The target was the bacterial small ribosomal subunit protein bS6.

Target sequence: MYYYENIAILDPSLGEEELSDATEKIISLITGNGGEIVKNENWGKKDLAYEIHKRTKGFYLFIVFMAPAEVIKKLEDYYKVFDPVFKFMVIKMSKKEIAALIKAMQTDEKKEEETAEEGAEVV

Starting nanobody, numbered sequentially rather than by an antibody scheme: QVQLVESGGGSVQAGGSLRLSCAASGSTSSLQVLGWFRQAPGKEREGVAALSKFGALLYYANSVKGRFTVSLDNAKNTVYLQMNSLKPEDTALYYCAARASRSLYLLTPDLYDYWGQGTQVTVSA

Predicted structure:
Amino acid sequence: MYYYENIAILDPSLGEEELSDATEKIISLITGNGGEIVKNENWGKKDLAYEIHKRTKGFYLFIVFMAPAEVIKKLEDYYKVFDPVFKFMVIKMSKKEIAALIKAMQTDEKKEEETAEEGAEVV
Amino acid sequence: QVQLVESGGGSVQAGGSLRLSCAASGSTSSLQVLGWFRQAPGKEREGVAALSKFGALLYYANSVKGRFTVSLDNAKNTVYLQMNSLKPEDTALYYCAARASRSLYLLTPDLYDYWGQGTQVTVSA
């Protein structure tokens, strides 16, 4: 089991339902093959600093997960034929990157404690 | 081996603007993320803004979002930080940093391989 960062850039023309469906399919592939989701963040539609494949915008999907190494090829092979995603990268996390993840999760726990009475979303 | 040289710091009144530059030299082709950090006296170094070459992503700390803009001139290997609507709390030593890692933990200083010496920004009330 290793930690991985999954970074996918999705078609900016997707509607909200299509984006949700695409995200669910990616997560299901990971979890259905023995992976566990650690962080799932939809960063929304972003302006790109320069054109990529004739696009100036894209939806960024940032998923951190733990999985057996065998899941990575399955995920990458899926992305190659998965039309909503036009650019992707799956990175095995280094010790420094895992430490950054742990620190970020501790910060999120502190924010949840401070804002729990205000109805802040947990997770 | 990469060297980063910042310039463009100075003193301005609140509401003013400054543009910082960071010229990269050496083996720059492997760099994937370019970032700006700052450190006020007695405080920890904090991330300000970054550009990831993966997806041409521009990322900003909440405290500067809408006021600061990062840009890159690939031909000159130079990254810029345009700082508008400056506030006294923006007073700090500003550092340029770079790394080969493509991780999206963009504002984490420990992930950066190369650092400039910094340029002072002072914003008076």

Every structure and binding outcome described here was a computed prediction, and none was measured.

The first design carried Y105L in CDR3 and was predicted to perform better against the target than the starting nanobody. The tyrosine had rested against target E5, F62 and L101. Leucine kept F62 and L101 and exchanged the acidic E5 for A100, while binder D110 gained a backbone hydrogen bond to target K96. The partners of position 105 were now all nonpolar, suggesting that a compact aliphatic side chain suited this patch better than a large ring with a polar tip. This design became the current lead.

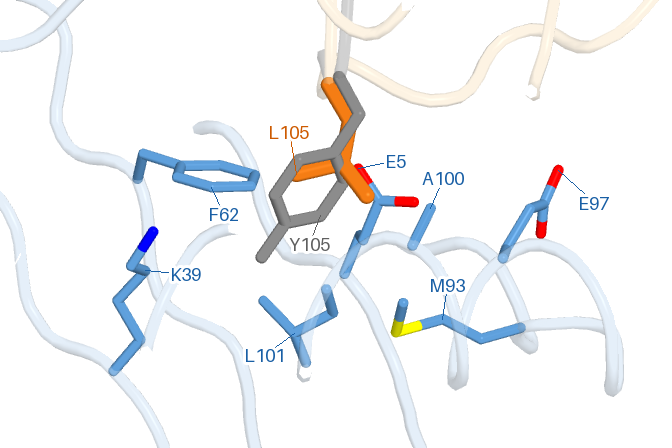
Y105L is shown with the old side chain in gray, the new one in orange and target residues, including E5, F62, A100 and L101, in blue. Each close-up shows one of several predicted models, with close polar atoms joined by dashes; the text counts only contacts that most of the models share.

Under Y59D, in CDR2, predicted affinity for the target went down relative to the current lead. Y59 had lain against target W43, whereas aspartate only grazed target K46. Binder F54 also lost its contacts with target I7, K87 and F88. A short carboxylate probably could not replace the broad surface that an aromatic ring offers to tryptophan, even with a lysine nearby. Y59 was retained.

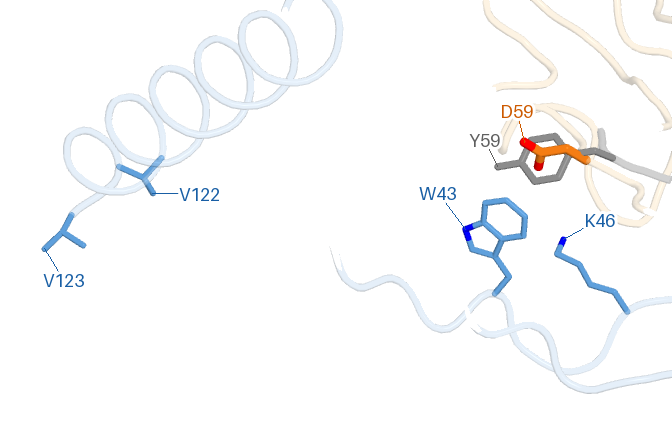
Y59D is shown beside target W43 and K46.

After D110E, in CDR3, the nanobody was expected to bind about as well as before. Aspartate had formed a salt bridge with target K103 and a backbone hydrogen bond to target K96, and glutamate preserved only the salt bridge. The negative charge may therefore have mattered more than the exact length of the side chain, although no uncharged residue was tried here. The mutation was not carried forward.

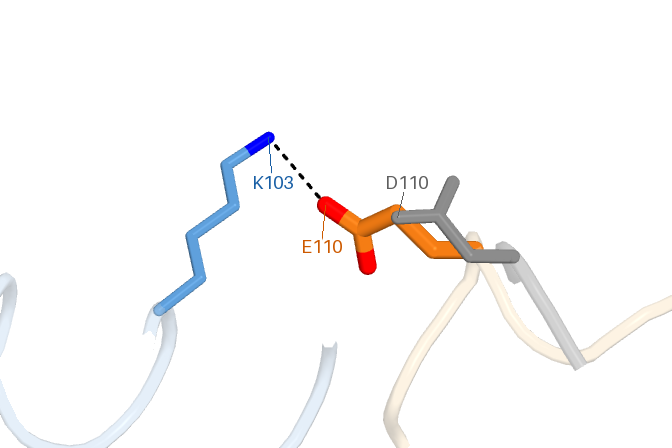
D110E is shown with target K103.

With L107I, also in CDR3, the modelled hold of the binder on the target loosened. Neither leucine nor isoleucine made a consistent contact with the target. Elsewhere, binder F54 left target K87 and F88 and picked up I91, and binder D113 gained a salt bridge with target K96. Branching closer to the backbone may have altered how the loops sat, but the contacts gave no direct explanation for the decline. The current lead kept L107.

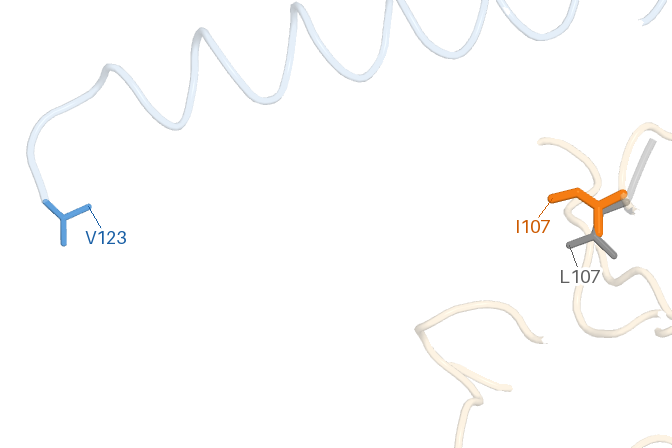
L107I is shown with target V123.

Against the target, the CDR2 variant L57I was predicted to perform far worse than the current lead. L57 had nestled against two aromatic target residues, W43 and Y60. With isoleucine, the nanobody could not be placed reliably on the target, so no new contacts could be assigned. Because the two side chains share the same size and nonpolar character, the result pointed to shape: the β-branch of isoleucine may have fitted poorly against the rings or strained the local backbone. The mutation was discarded.

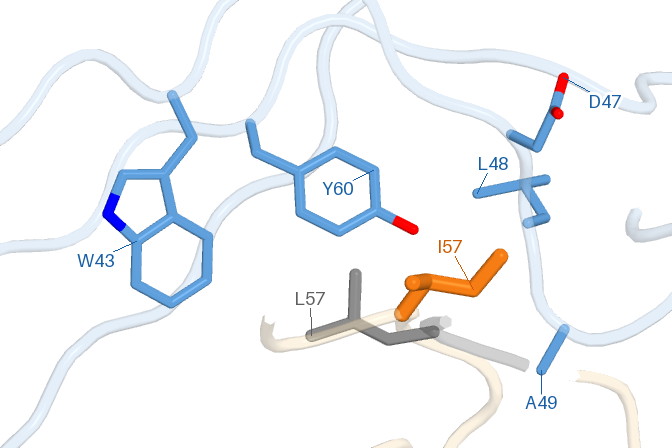
L57I is shown among target W43, D47, L48, A49 and Y60.

Under L104G, in CDR3, computed affinity for the target went up. Leucine had touched target I7, W43 and F62 while its backbone formed a hydrogen bond to target E5. Glycine kept only that bond, but two contacts appeared elsewhere, between binder L57 and target K46 and between binder L106 and target W43. Removing the side chain may have relieved crowding or freed the backbone, letting other residues settle against the target. Nonpolar contact alone thus did not establish that a side chain was the best choice. This design, carrying Y105L and L104G, became the current lead.

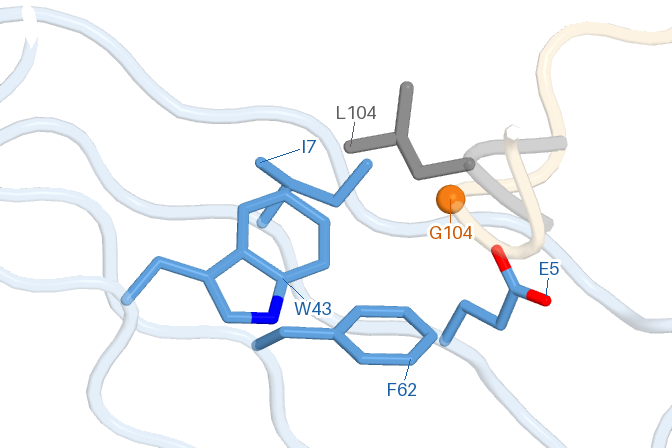
L104G is shown with target E5, I7, W43 and F62.

After A56L, in CDR2, the nanobody was predicted to bind more loosely. Alanine had fitted against the target loop at L48, A49 and Y50, with a hydrogen bond joining its backbone to that of A49. Leucine lost this pairing, instead touching target Y50 and K87 and making a backbone hydrogen bond to Y60. Binder L57 gained contacts with target I7 and M89, but binder F54 lost I7, I9 and K87. The larger side chain seemed to displace CDR2 from a close backbone approach that a methyl group had allowed. A56 was retained.

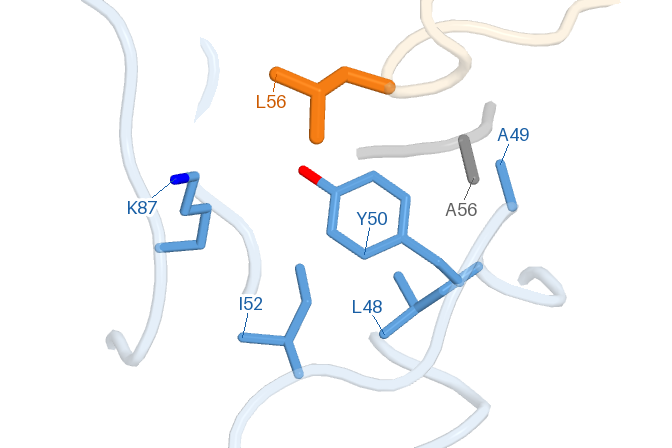
A56L is shown with target L48, A49, Y50, I52 and K87.

With S101H, in CDR3, the predicted grip on the target weakened. Serine had formed a hydrogen bond to target E97, and histidine kept such a bond while also leaning against that residue. The contacts did not account for the decline, though the bulkier ring may have been harder to accommodate than a small hydroxyl. The current lead was unchanged.

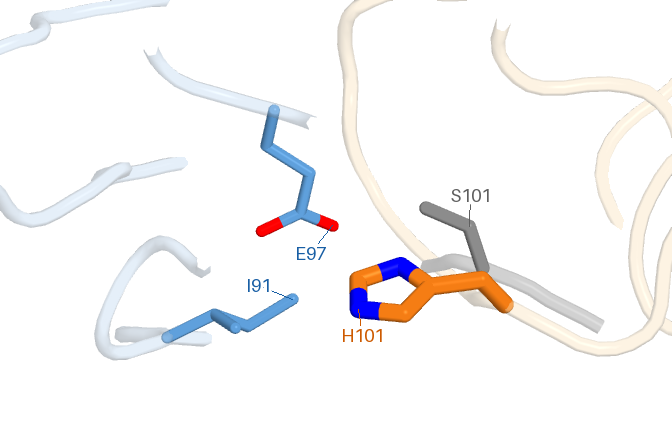
S101H is shown beside target I91 and E97.

Against the target, the CDR3 variant G104D performed far worse in the predictions than the current lead. Glycine had made a backbone hydrogen bond to target E5, whereas the aspartate design gave no dependable bound arrangement. A carboxylate here would probably have faced repulsion from E5 and shed water beside the nonpolar target residues I7, W43 and F62. Taken with the earlier leucine, this suggested that the site tolerated nonpolar bulk, did better with no side chain and strongly disfavored negative charge. G104 was kept.

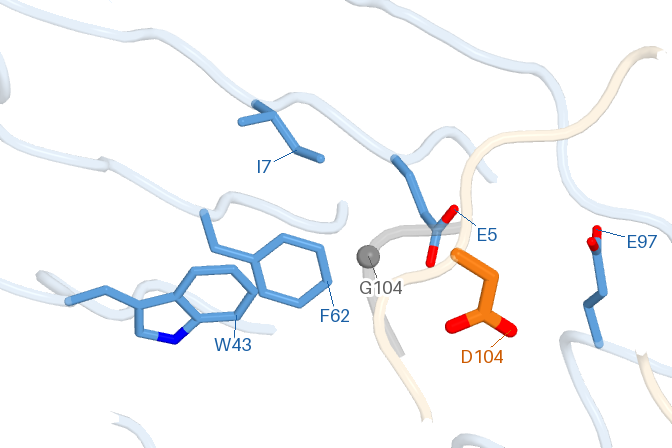
G104D is shown among target E5, I7, W43, F62 and E97.

Under L106V, in CDR3, predicted affinity fell sharply. L106 had contacted target W43, and with valine the position of the nanobody on the target became too uncertain to interpret. Valine is shorter and branches next to the backbone, so it may have failed to reach the tryptophan or changed the conformation of the loop. The result did not distinguish these possibilities, and leucine stayed in place.

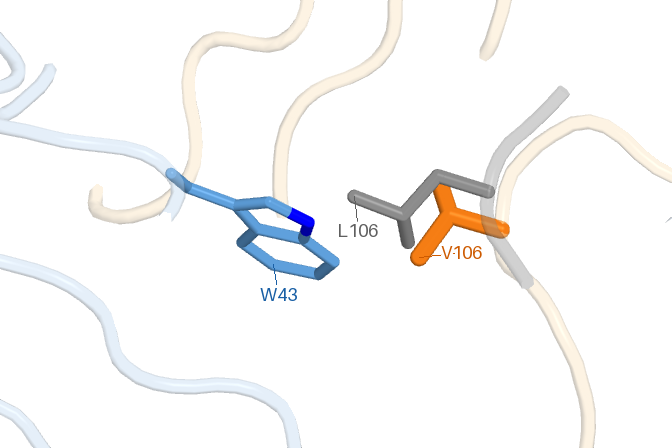
L106V is shown near target W43, with the variant superimposed on the pose of the current lead.

After L58V, in CDR2, the nanobody was expected to bind much as before. Both leucine and valine lay against target A49. This modest contact apparently did not need the full length of leucine, and the position accepted a β-branched residue, unlike its binder neighbor at position 57. The mutation was not adopted.

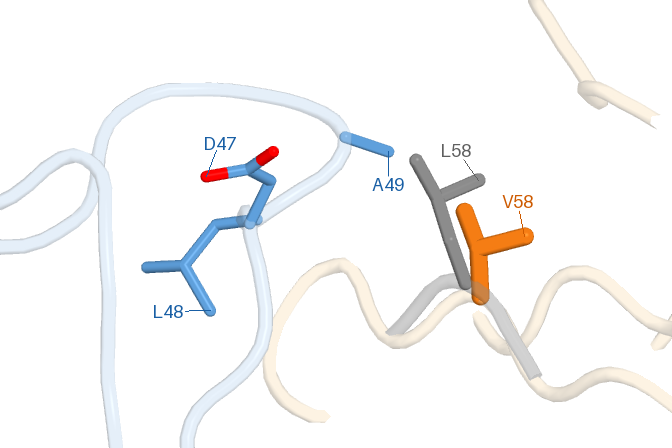
L58V is shown beside target D47, L48 and A49.

With T108F, in CDR3, the computed hold on the target slackened. Threonine had touched A100 on a target helix, and phenylalanine extended this contact to target A104, one turn along. At the same time, binder L105 lost its own contact with A100. The ring may have competed with L105 for the same helical surface, gaining contact at the expense of a better-placed residue. T108 was retained.

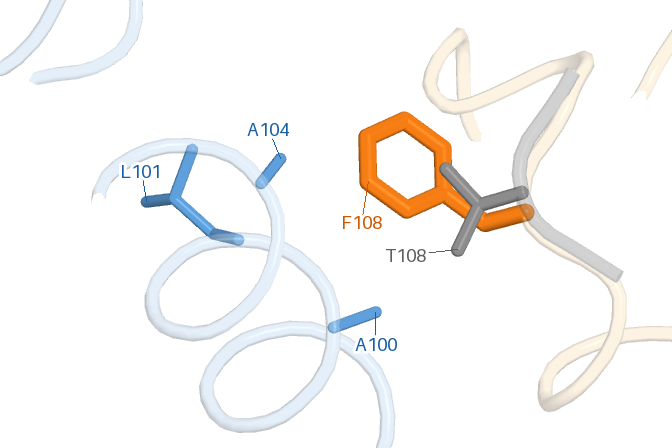
T108F is shown with target A100, L101 and A104.

Against the target, the CDR2 variant L58K was predicted to perform on par with the current lead. Lysine contacted target A49 as leucine had, plausibly through its aliphatic stem while the charged tip remained in water. The similar outcomes for leucine, valine and lysine suggested a partly exposed position with loose requirements. The current lead kept L58.

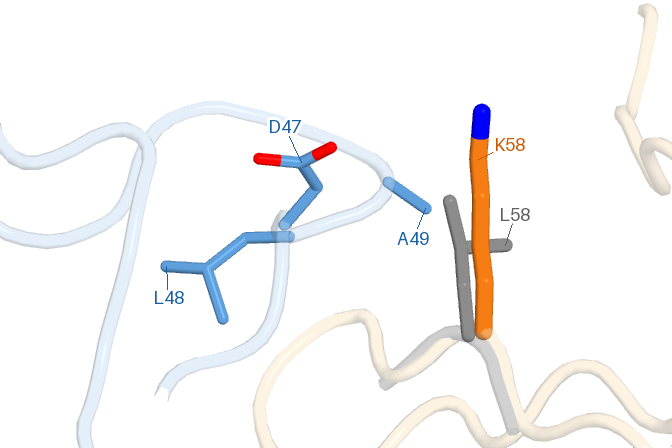
L58K is shown with target D47, L48 and A49.

Under A56R, in CDR2, modelled affinity dropped steeply. Alanine had sat against target L48, A49 and Y50 and paired with the backbone of A49, but no trustworthy complex emerged with arginine. As with leucine at this position, the likely problem was too little room beside the target loop. The greater length and the charge of arginine may explain why its penalty was larger. The mutation was discarded.

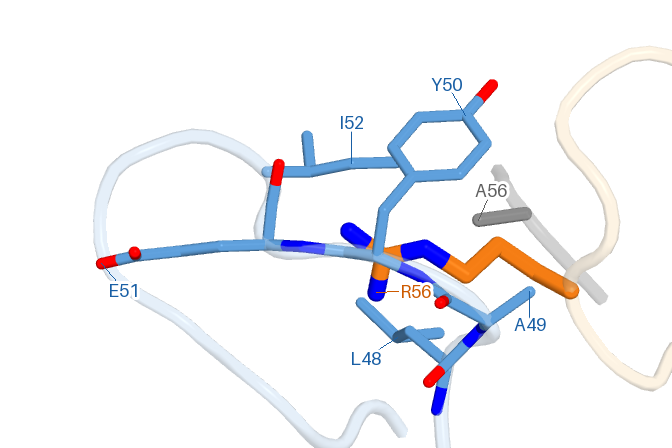
A56R is shown along target residues L48 to I52, with the variant overlaid on the pose of the current lead.

After G55V, in CDR2, the nanobody was predicted to bind far more tightly. Glycine had offered only a backbone hydrogen bond to target Y60. Valine preserved it and added nonpolar contacts with target I7 and M89. Nearby, binder L51 came against target A49, and binder F54 and A56 gained backbone hydrogen bonds to target Y50 and Y60, respectively, while F54 gave up target I7, I9 and F88. Valine appeared to take over part of the hydrophobic strand surface from F54, in an arrangement that allowed more backbone bonding. This design became the current lead.

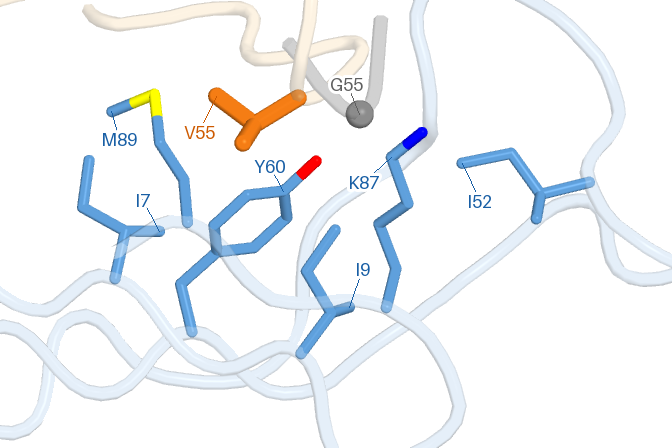
G55V is shown among target I7, I9, I52, Y60, K87 and M89.

The best design overall combined G55V, L104G and Y105L. It was predicted to bind far better than the starting nanobody, and its interface was modelled with confidence.

Final sequence: QVQLVESGGGSVQAGGSLRLSCAASGSTSSLQVLGWFRQAPGKEREGVAALSKFVALLYYANSVKGRFTVSLDNAKNTVYLQMNSLKPEDTALYYCAARASRSGLLLTPDLYDYWGQGTQVTVSA

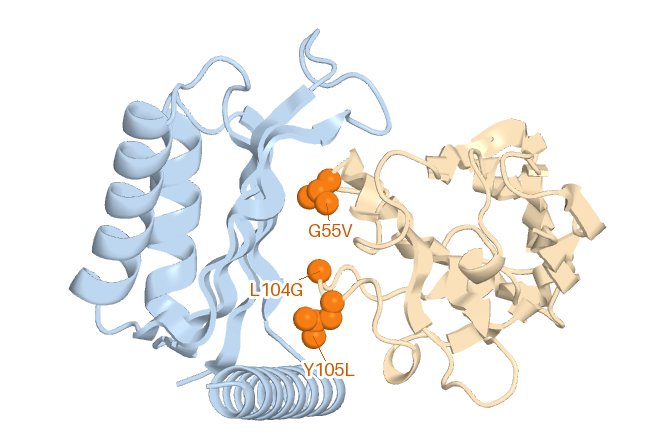
The final complex is shown with the target in pale blue, the binder in pale orange and the mutations G55V, L104G and Y105L as orange spheres.

Overall, the predictions favored a binder that covered the nonpolar strand surface of bS6 while making backbone hydrogen bonds to target A49, Y50, Y60 and E5. In CDR2, this meant valine at position 55 against target I7 and M89, a small alanine at 56 beside the target loop, leucine at 57 against W43 and Y60, and the aromatic Y59 on W43. In CDR3, the preferred residues were serine at 101 for bonding to target E97, glycine at 104, leucine at 105 against target F62 and L101, and leucines at 106 and 107, although these two made no consistent target contact in the final complex. Either acidic residue at binder position 110 paired with target K103, and binder position 58 accepted leucine, valine or lysine.

The predictions disfavored the bulkier residues tried at binder positions 56, 101 and 108, aspartate at 59 or 104, and β-branched replacements for the leucines at 57, 106 and 107. Side chains that fitted the available space and let the backbone approach closely appeared to serve this target better than those that simply offered more surface.